# Tuning an antibody Fv against an XRE family regulator

Our target was a DNA-binding XRE family transcriptional regulator from unclassified Frondihabitans, possibly just one domain of it.

Target sequence: MTATNEPNLDALRGATVSLRVARGLSVDDLHTRSGIARSMLFRIENGSATGSLVTWFRIAQALEVPLSDLVQHLESPR

Starting Fv, numbered sequentially along each chain: VH: EVQLVQSGAEVKKPGESLKISCKGSGYISTWALIGWVRQMPGKGLEWMGIILIGKSIPRYSPSFQGQVTISADKSISTAYLQWSSLKASDTAMYYCARLEELPEMLVFTIWGQGTMVTVSS VL: DIQMTQSPSTLSASVGDRVTITCRASQSIGDNLAWYQQRPGKAPKLLIYKASILESGVPSRFSGSGSGTEFTLTISSLQPDDFATYYCQHYDGSNPLITFGQGTKVEIK

Here is the predicted structure of the unmutated complex.
Amino acid sequence: MTATNEPNLDALRGATVSLRVARGLSVDDLHTRSGIARSMLFRIENGSATGSLVTWFRIAQALEVPLSDLVQHLESPR
Amino acid sequence: EVQLVQSGAEVKKPGESLKISCKGSGYISTWALIGWVRQMPGKGLEWMGIILIGKSIPRYSPSFQGQVTISADKSISTAYLQWSSLKASDTAMYYCARLEELPEMLVFTIWGQGTMVTVSS
Amino acid sequence: DIQMTQSPSTLSASVGDRVTITCRASQSIGDNLAWYQQRPGKAPKLLIYKASILESGVPSRFSGSGSGTEFTLTISSLQPDDFATYYCQHYDGSNPLITFGQGTKVEIK
Repeated sequence: MTATNEPNLDALRGATVSLRVARGLSVDDLHTRSGIARSMLFRIENGSATGSLVTWFRIAQALEVPLSDLVQHLESPR
Repeated sequence: EVQLVQSGAEVKKPGESLKISCKGSGYISTWALIGWVRQMPGKGLEWMGIILIGKSIPRYSPSFQGQVTISADKSISTAYLQWSSLKASDTAMYYCARLEELPEMLVFTIWGQGTMVTVSS
Repeated sequence: DIQMTQSPSTLSASVGDRVTITCRASQSIGDNLAWYQQRPGKAPKLLIYKASILESGVPSRFSGSGSGTEFTLTISSLQPDDFATYYCQHYDGSNPLITFGQGTKVEIK
């Protein structure tokens, strides 16, 4: 199975963490901005949860980018 | 593979401006985080700040906020560290490094060779 | 700010010695600690991340342990290339600041 046949969740997660880090936000800050439980944000960032489309939309809003900026990474090669 | 290549050593006088560069060789990234690290002679490593190259979003260590400018040009995969007015205390080695997520942690995985900046009157 | 304090600041050792370096965090950081090696005149190099995981290509004589506030880097049998300065570093999602320890210099005895 090639990387183009499976979504690259690691790249999505990595881009999300990179952007949060660049903006100087803690996971608690992201929780406050997004309304997503801290435990869910930790699980999304560490890969133990995938997250729903609504969850990702709220994450993108909290990070002040369009959702498309994050989800494009699902198509990144591994 | 990514390499970080820094601009050459600089000898400057107090009050002069300076901009040093860190270029990703063979690398095109919208989402790369590049950090700048200072090492004064005989001293340890000090994180100065990071920048998200593709968005040109810099973030500074509190100790360096207002002391330097970090910027980027994503079209050439290059990050910059800039002083408007150098001081003798800015004499140091300056490293750039890529901050990457390895499984479950963020670390500096790739380091530039360093740029020695000497500021003397 | 979270502070990372290394001990000792300097140690003298001979080739073949077992060397242990300690890093203490001012508050719990779980296992979110990395170790770097810096040889004289060279850029730092990642050795260990997540307290105990060796980076690819790092010799097995290097090991890391610890969690919470106290961490150790161990070199089981010191080699000539291991005379260097070692730094611990912390960064994770709970602590947005990037913090280095002040370093431990391993010198030839």

The structures were all modeled, so take every effect on binding as a prediction, not a measurement.

## 1. VH E101N

We began with VH E101N, and predicted binding improved greatly over the starting design. In CDR-H3, Glu101 had formed a salt bridge with target Arg13 while lying against target Val17. Asparagine gave up the bridge and kept the valine contact, and VH Trp31 picked up target Leu70.

Why would losing a salt bridge help? Perhaps it never repaid the cost of stripping water from a charge beside a hydrophobic residue. This variant became the parent, the best design so far and the base for further replacements.

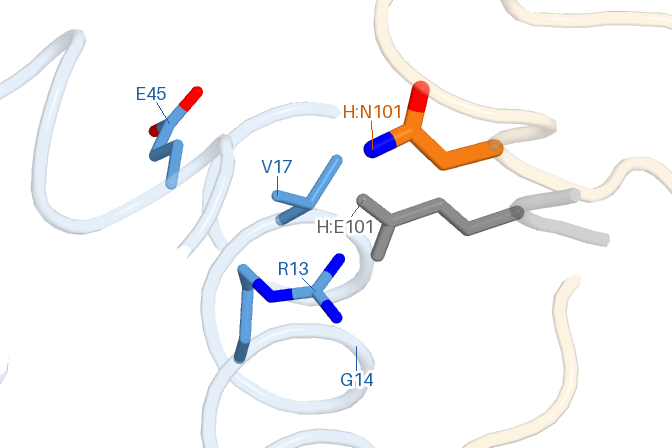
VH E101N near target Arg13, Gly14, Val17 and Glu45, with the old side chain gray, the new one orange and target residues blue. In every panel, a dashed line is a polar contact in that particular model; the description keeps to bonds found in a majority of the models.

## 2. VH I50Y + VH R59L + VL P96M

The binder bearing VH I50Y + VH R59L + VL P96M was predicted to engage the target less tightly than the parent. VH Tyr50 kept isoleucine's contact with target Val21 and added a hydrogen bond to its backbone. VL Met96 spread from target Gly24 to Val21, Leu25 and Ser26, and VH Ile57 reached target Arg23. But VH Leu59 only grazed target Ala22 and Gly24, where arginine had rested.

So added contacts did not guarantee a gain. We could not single out a cause, and the parent stayed.

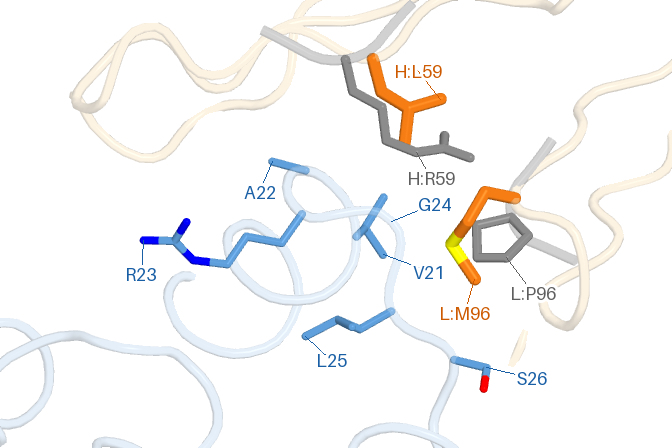
VL P96M and VH R59L beside target Val21 through Ser26.

## 3. VH E104N

The modeled interaction of the VH E104N variant kept about the parent's strength. Glu104, in CDR-H3, had both touched and hydrogen-bonded to target Asn46, whereas the shorter, neutral asparagine only touched it. That bond apparently added little, as often happens when water can serve as an alternative partner. We kept the glutamate.

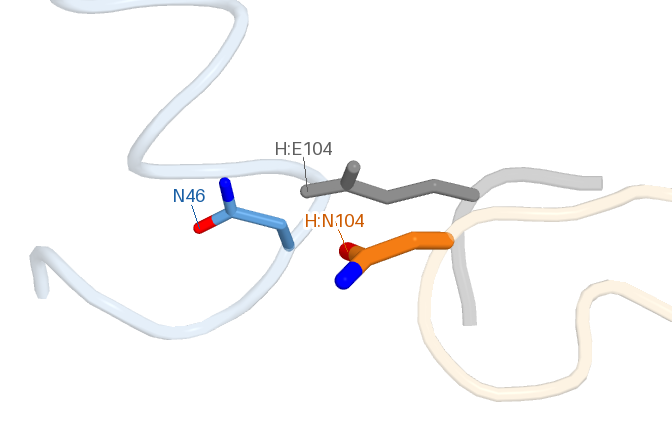
VH E104N next to target Asn46.

## 4. VL S94K + VL P96L

Predicted engagement by the VL S94K + VL P96L variant intensified. Both positions lie in CDR-L3, facing a target loop. Lys94 merely brushed target Ser26, as serine had. Leu96 kept proline's contact with target Gly24 and extended to Leu25, while VH Leu33 and Arg59 let go of target Ala22.

Leucine against leucine was a plausible source of the gain, though neither replacement was tested alone. Both went into the new parent.

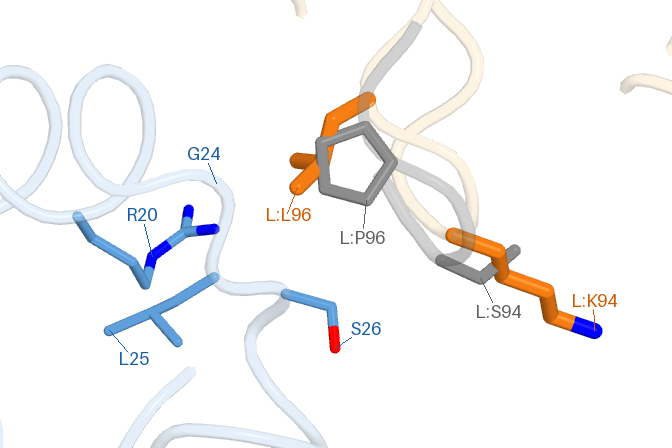
VL P96L and VL S94K with target Arg20, Gly24, Leu25 and Ser26.

## 5. VH I50L + VH R59W + VH E104T

For VH I50L + VH R59W + VH E104T, the prediction was much weaker binding than the parent's. In the parent, VH Ile50 had lain against target Val21, VH Arg59 had hydrogen-bonded to that valine's backbone, and VH Glu104 had bonded to target Asn46. The variant could not be placed reliably on the target, so we had no new contacts to read. A bulky tryptophan may have crowded the site, but the cause stayed open and we dropped all three.

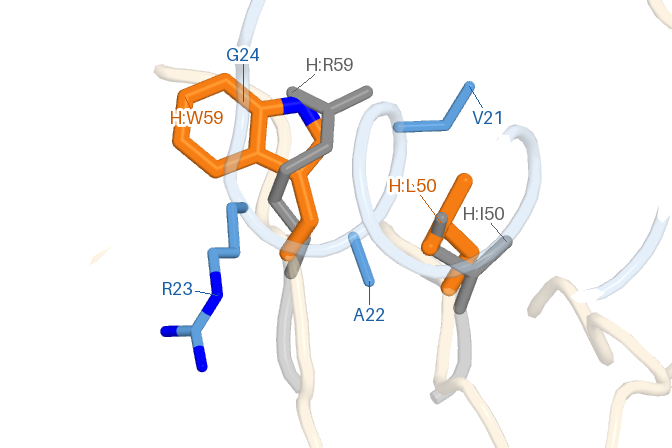
VH R59W and VH I50L near target Val21, Ala22, Arg23 and Gly24.

## 6. VH L33Y

The binder carrying VH L33Y was expected to hold the target far less tightly than the parent. Leu33, in CDR-H1, had nestled against Ser18 and Val21 on one face of a target helix. With tyrosine, no trustworthy binding arrangement emerged. The likely reading was that a large, rigid ring did not fit so close to the helix, and leucine remained.

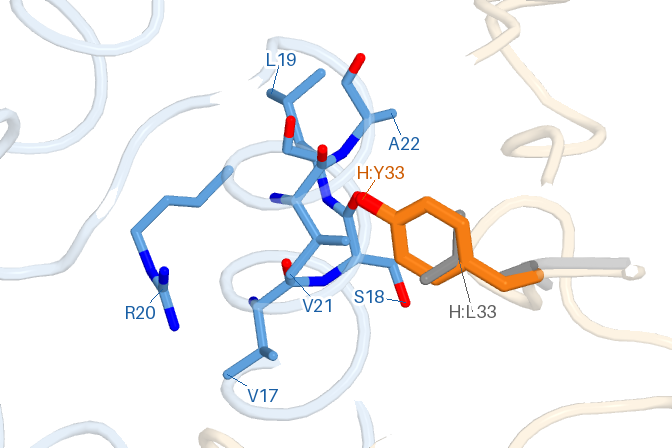
VH L33Y, laid onto the parent's pose, with target Val17 through Ala22.

## 7. VH L33R

The computed interaction of the VH L33R variant lost a great deal of strength against the parent. Again, leucine's contacts with target Ser18 and Val21 gave way to an uncertain placement. Arginine is flexible, but it is also long and charged, and this largely nonpolar patch probably could not accommodate it. The parent stood.

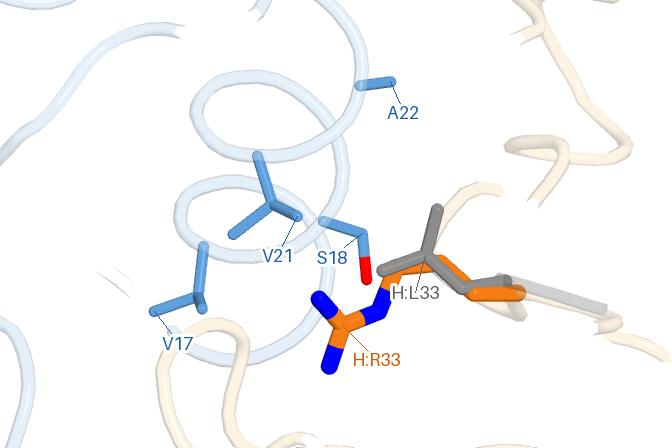
VH L33R, laid onto the parent's pose, with target Val17, Ser18, Val21 and Ala22.

## 8. VH I57L + VH E104N + VL G93D

With VH I57L + VH E104N + VL G93D, modeled engagement grew stronger. VH Leu57 covered target Ala22 and Arg23 just as isoleucine had, and VH Asn104 touched target Asn46 without glutamate's hydrogen bond, as in variant 3.

The striking change was in CDR-L3. VL Gly93 had hardly reached target Ser26. Aspartate settled against it, formed a salt bridge with target Arg20 and hydrogen-bonded to the backbone of target Val27. That made it the likeliest contributor, though it was not isolated. All three replacements were carried forward.

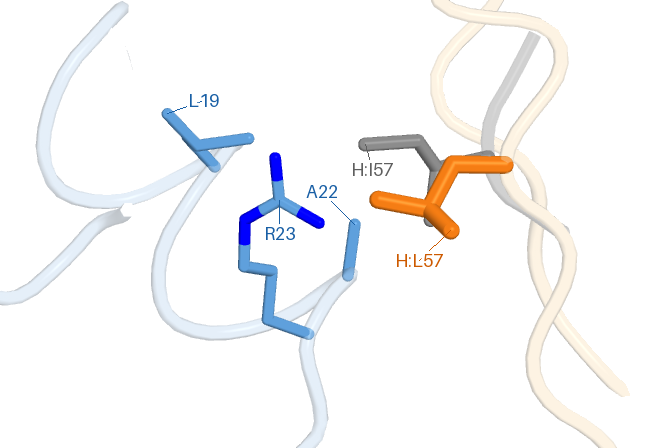
VH I57L beside target Leu19, Ala22 and Arg23.

## 9. VH R59H + VL D93Q

For VH R59H + VL D93Q, predicted binding weakened sharply relative to the parent. VH His59 touched target Ala22 in place of arginine's Val21 backbone bond and Gly24 contact. VL Gln93, longer and uncharged, lost aspartate's salt bridge and backbone bond, and only skimmed target Arg20, Val27, Phe42 and Glu45.

Other contacts shifted too. VH Asn101 gained hydrogen bonds to target Gly14 and Ser18, while VH Trp31 lost its bond to Ser18 and VH Leu33 lost target Val21. Either replacement could have been responsible, and neither was kept.

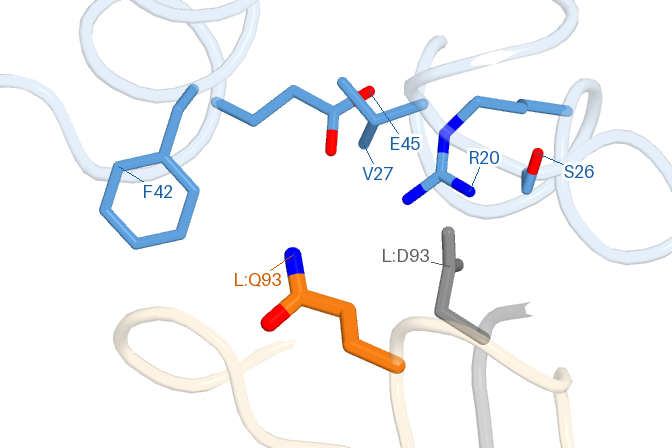
VL D93Q among target Arg20, Ser26, Val27, Phe42 and Glu45.

## 10. VH K55G + VL D93N

The binder with VH K55G + VL D93N was predicted to grip the target much less tightly than the parent. Two salt bridges went at once. In CDR-H2, Lys55 had paired with target Asp69, and glycine made no lasting contact. VL Asn93, nearly aspartate's shape without its charge, kept only a faint touch on target Arg20, Ser26 and Val27.

VH Leu52 also traded target Leu19 for Ser18, and VH Leu57 lost target Ala22 and Arg23. Charge seemed to matter, though we could not divide the loss between the sites. We stayed with the parent.

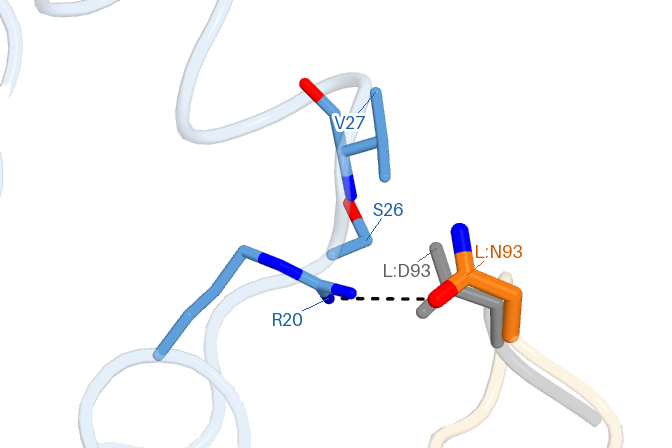
VL D93N facing target Arg20, Ser26 and Val27.

## 11. VH L52H

The predicted interaction of the VH L52H variant fell far below the parent's strength. Leu52, in CDR-H2, had sat on target Leu19 and Ala22. Histidine kept both and added target Ser18, so the contacts alone did not explain the loss. A flat, polar ring may simply have suited that hydrophobic patch poorly. We retained leucine.

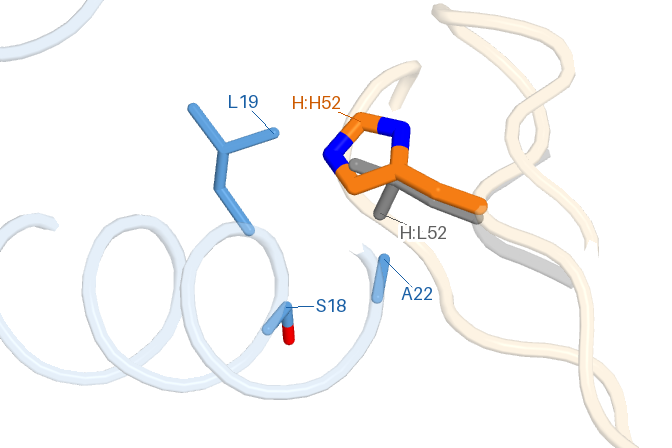
VH L52H against target Ser18, Leu19 and Ala22.

## 12. VL N32S

Computed engagement by the VL N32S variant persisted essentially unchanged. Neither asparagine nor serine at this CDR-L1 position made a sustained contact with the target, so the swap had little to act on. The parent was kept.

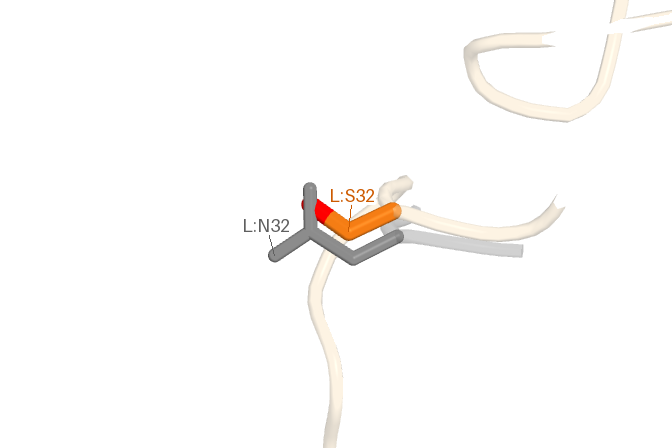
VL N32S, with no target residue close enough to be drawn.

## 13. VH L33S + VH R59V

For VH L33S + VH R59V, the forecast was far weaker binding than the parent's. VH Leu33 had covered target Ser18, Val21 and Ala22, and VH Arg59 had reached the Val21 backbone and Gly24. With both shortened, no dependable complex emerged. Serine may have left the helix face uncovered, which would fit a need for leucine's size and hydrophobicity, but valine could have contributed too. We discarded the pair.

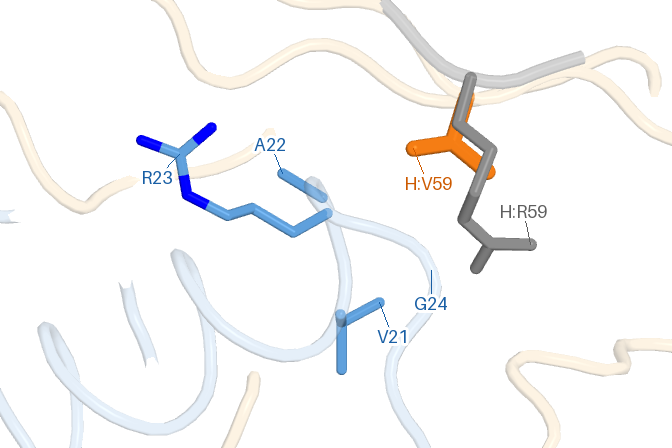
VH R59V, laid onto the parent's pose, with target Val21, Ala22, Arg23 and Gly24.

## 14. VH L57G

The binder bearing VH L57G was modeled as engaging about as tightly as the parent. Leu57, in CDR-H2, had leaned on target Ala22 and Arg23, whereas glycine scarcely met Ala22. VH Leu52 gained target Ser18, and VH Trp31 lost hydrogen bonds to Ser18 and target His73. Removing a whole side chain cost little, suggesting a minor role for it. With no gain, leucine stayed.

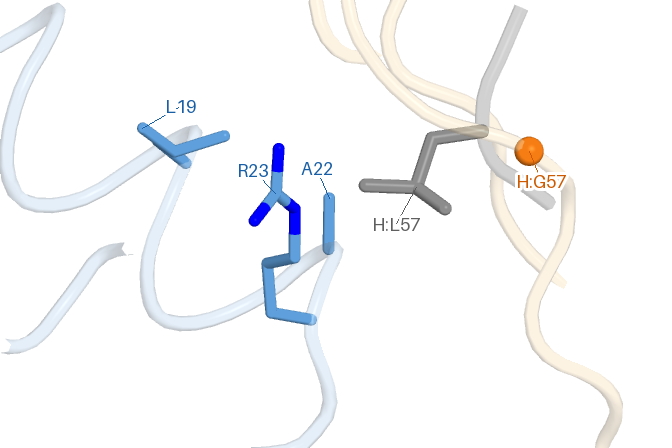
VH L57G near target Leu19, Ala22 and Arg23.

## 15. VH R59H

The interaction of the VH R59H variant was predicted to keep roughly the parent's strength. As before, histidine exchanged arginine's target Val21 backbone bond and Gly24 contact for a touch on Ala22. Those arginine contacts therefore looked dispensable, although we kept the parent.

Now think back to variant 9. Since R59H was tolerated alone on the same parent, that large loss pointed to VL D93Q, by itself or in combination.

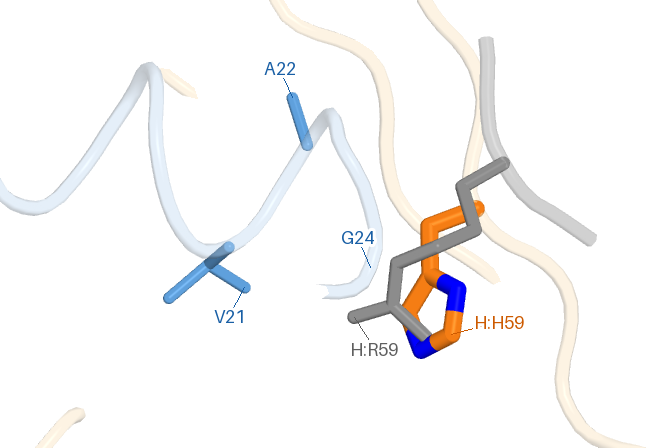
VH R59H with target Val21, Ala22 and Gly24.

## 16. VH G54A

Predicted engagement by the VH G54A variant strengthened. Neither glycine nor alanine at this CDR-H2 position held any persistent contact with the target, and VH Trp31 actually lost its hydrogen bond to target His73. The contacts did not account for the gain. Alanine restricts the backbone more than glycine and may have steadied the loop that carries VH Leu52. This became the parent.

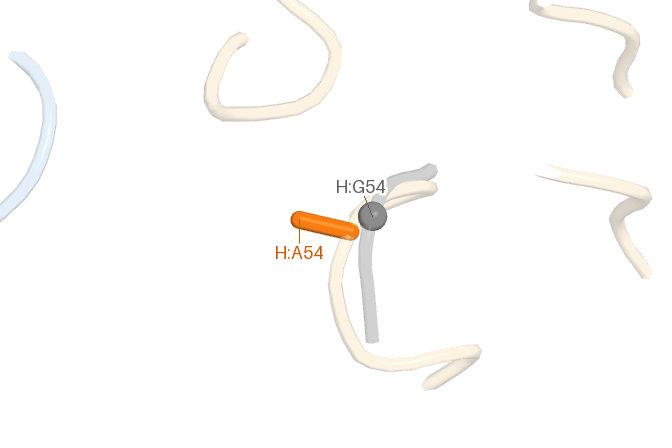
VH G54A, with no target residue near enough to be drawn.

## 17. VH K55L + VH N104G

For VH K55L + VH N104G, predicted binding was about unchanged relative to the parent. VH Leu55 gave up lysine's salt bridge with target Asp69 and only brushed target Leu19, Arg23 and Val65. VH Asn104 had hydrogen-bonded to target Asn46 in this parent, while glycine hardly reached Glu45 or Asn46. VH Tyr27 gained target Pro77.

Unless these effects offset each other, neither polar link was essential. That cast more suspicion on VL D93N in variant 10, though glycine at VH 55 could have had its own cost. The parent remained.

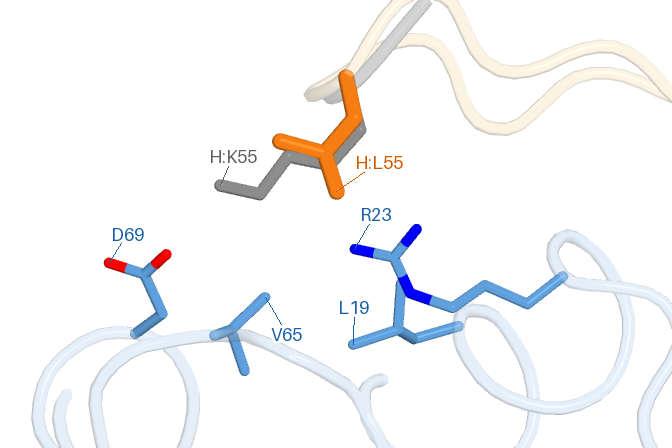
VH K55L near target Leu19, Arg23, Val65 and Asp69.

## What this target wants from a binder

The best design was variant 16, carrying VH G54A + I57L + E101N + E104N and VL G93D + S94K + P96L. It had a confidently modeled interface and was predicted to bind far better than the starting Fv.

Final sequences: VH: EVQLVQSGAEVKKPGESLKISCKGSGYISTWALIGWVRQMPGKGLEWMGIILIAKSLPRYSPSFQGQVTISADKSISTAYLQWSSLKASDTAMYYCARLENLPNMLVFTIWGQGTMVTVSS VL: DIQMTQSPSTLSASVGDRVTITCRASQSIGDNLAWYQQRPGKAPKLLIYKASILESGVPSRFSGSGSGTEFTLTISSLQPDDFATYYCQHYDDKNLLITFGQGTKVEIK

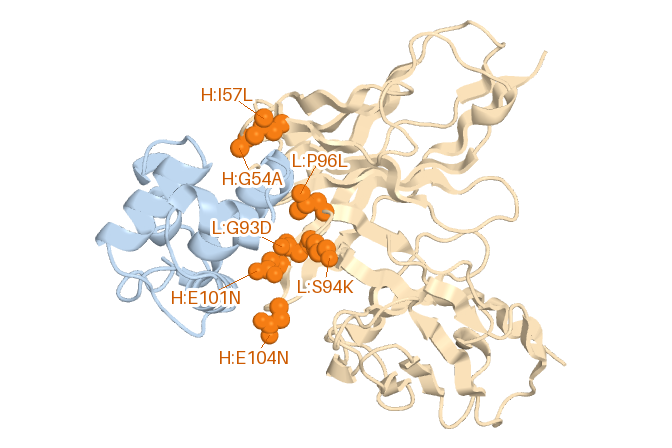
The whole final complex, with the target pale blue, the binder pale orange and side chains that differ from the start as orange spheres.

So what did the predictions favor? First, they favored medium-sized aliphatic side chains on the target helix around Ser18, Leu19, Val21 and Ala22, especially VH Leu33 and Leu52. VH Ile50 and Leu106 also covered target Val21, and VH Trp31 spanned target Ala15, Leu19, Asp69 and His73, though none of these three was tested alone.

Second, they favored placing charge selectively: a neutral asparagine at VH 101 beside target Val17, but an aspartate at VL 93 to meet target Arg20 and the Val27 backbone. Alanine at VH 54 helped, apparently indirectly, and leucine at VL 96, against target Leu25, was part of an improved pair.

VH 55, 57, 59 and 104 and VL 32 each tolerated at least one replacement. The choices to avoid, on these predictions, were tyrosine or arginine at VH 33, histidine at VH 52, and probably shrinking VH 33 to serine or removing the charge at VL 93.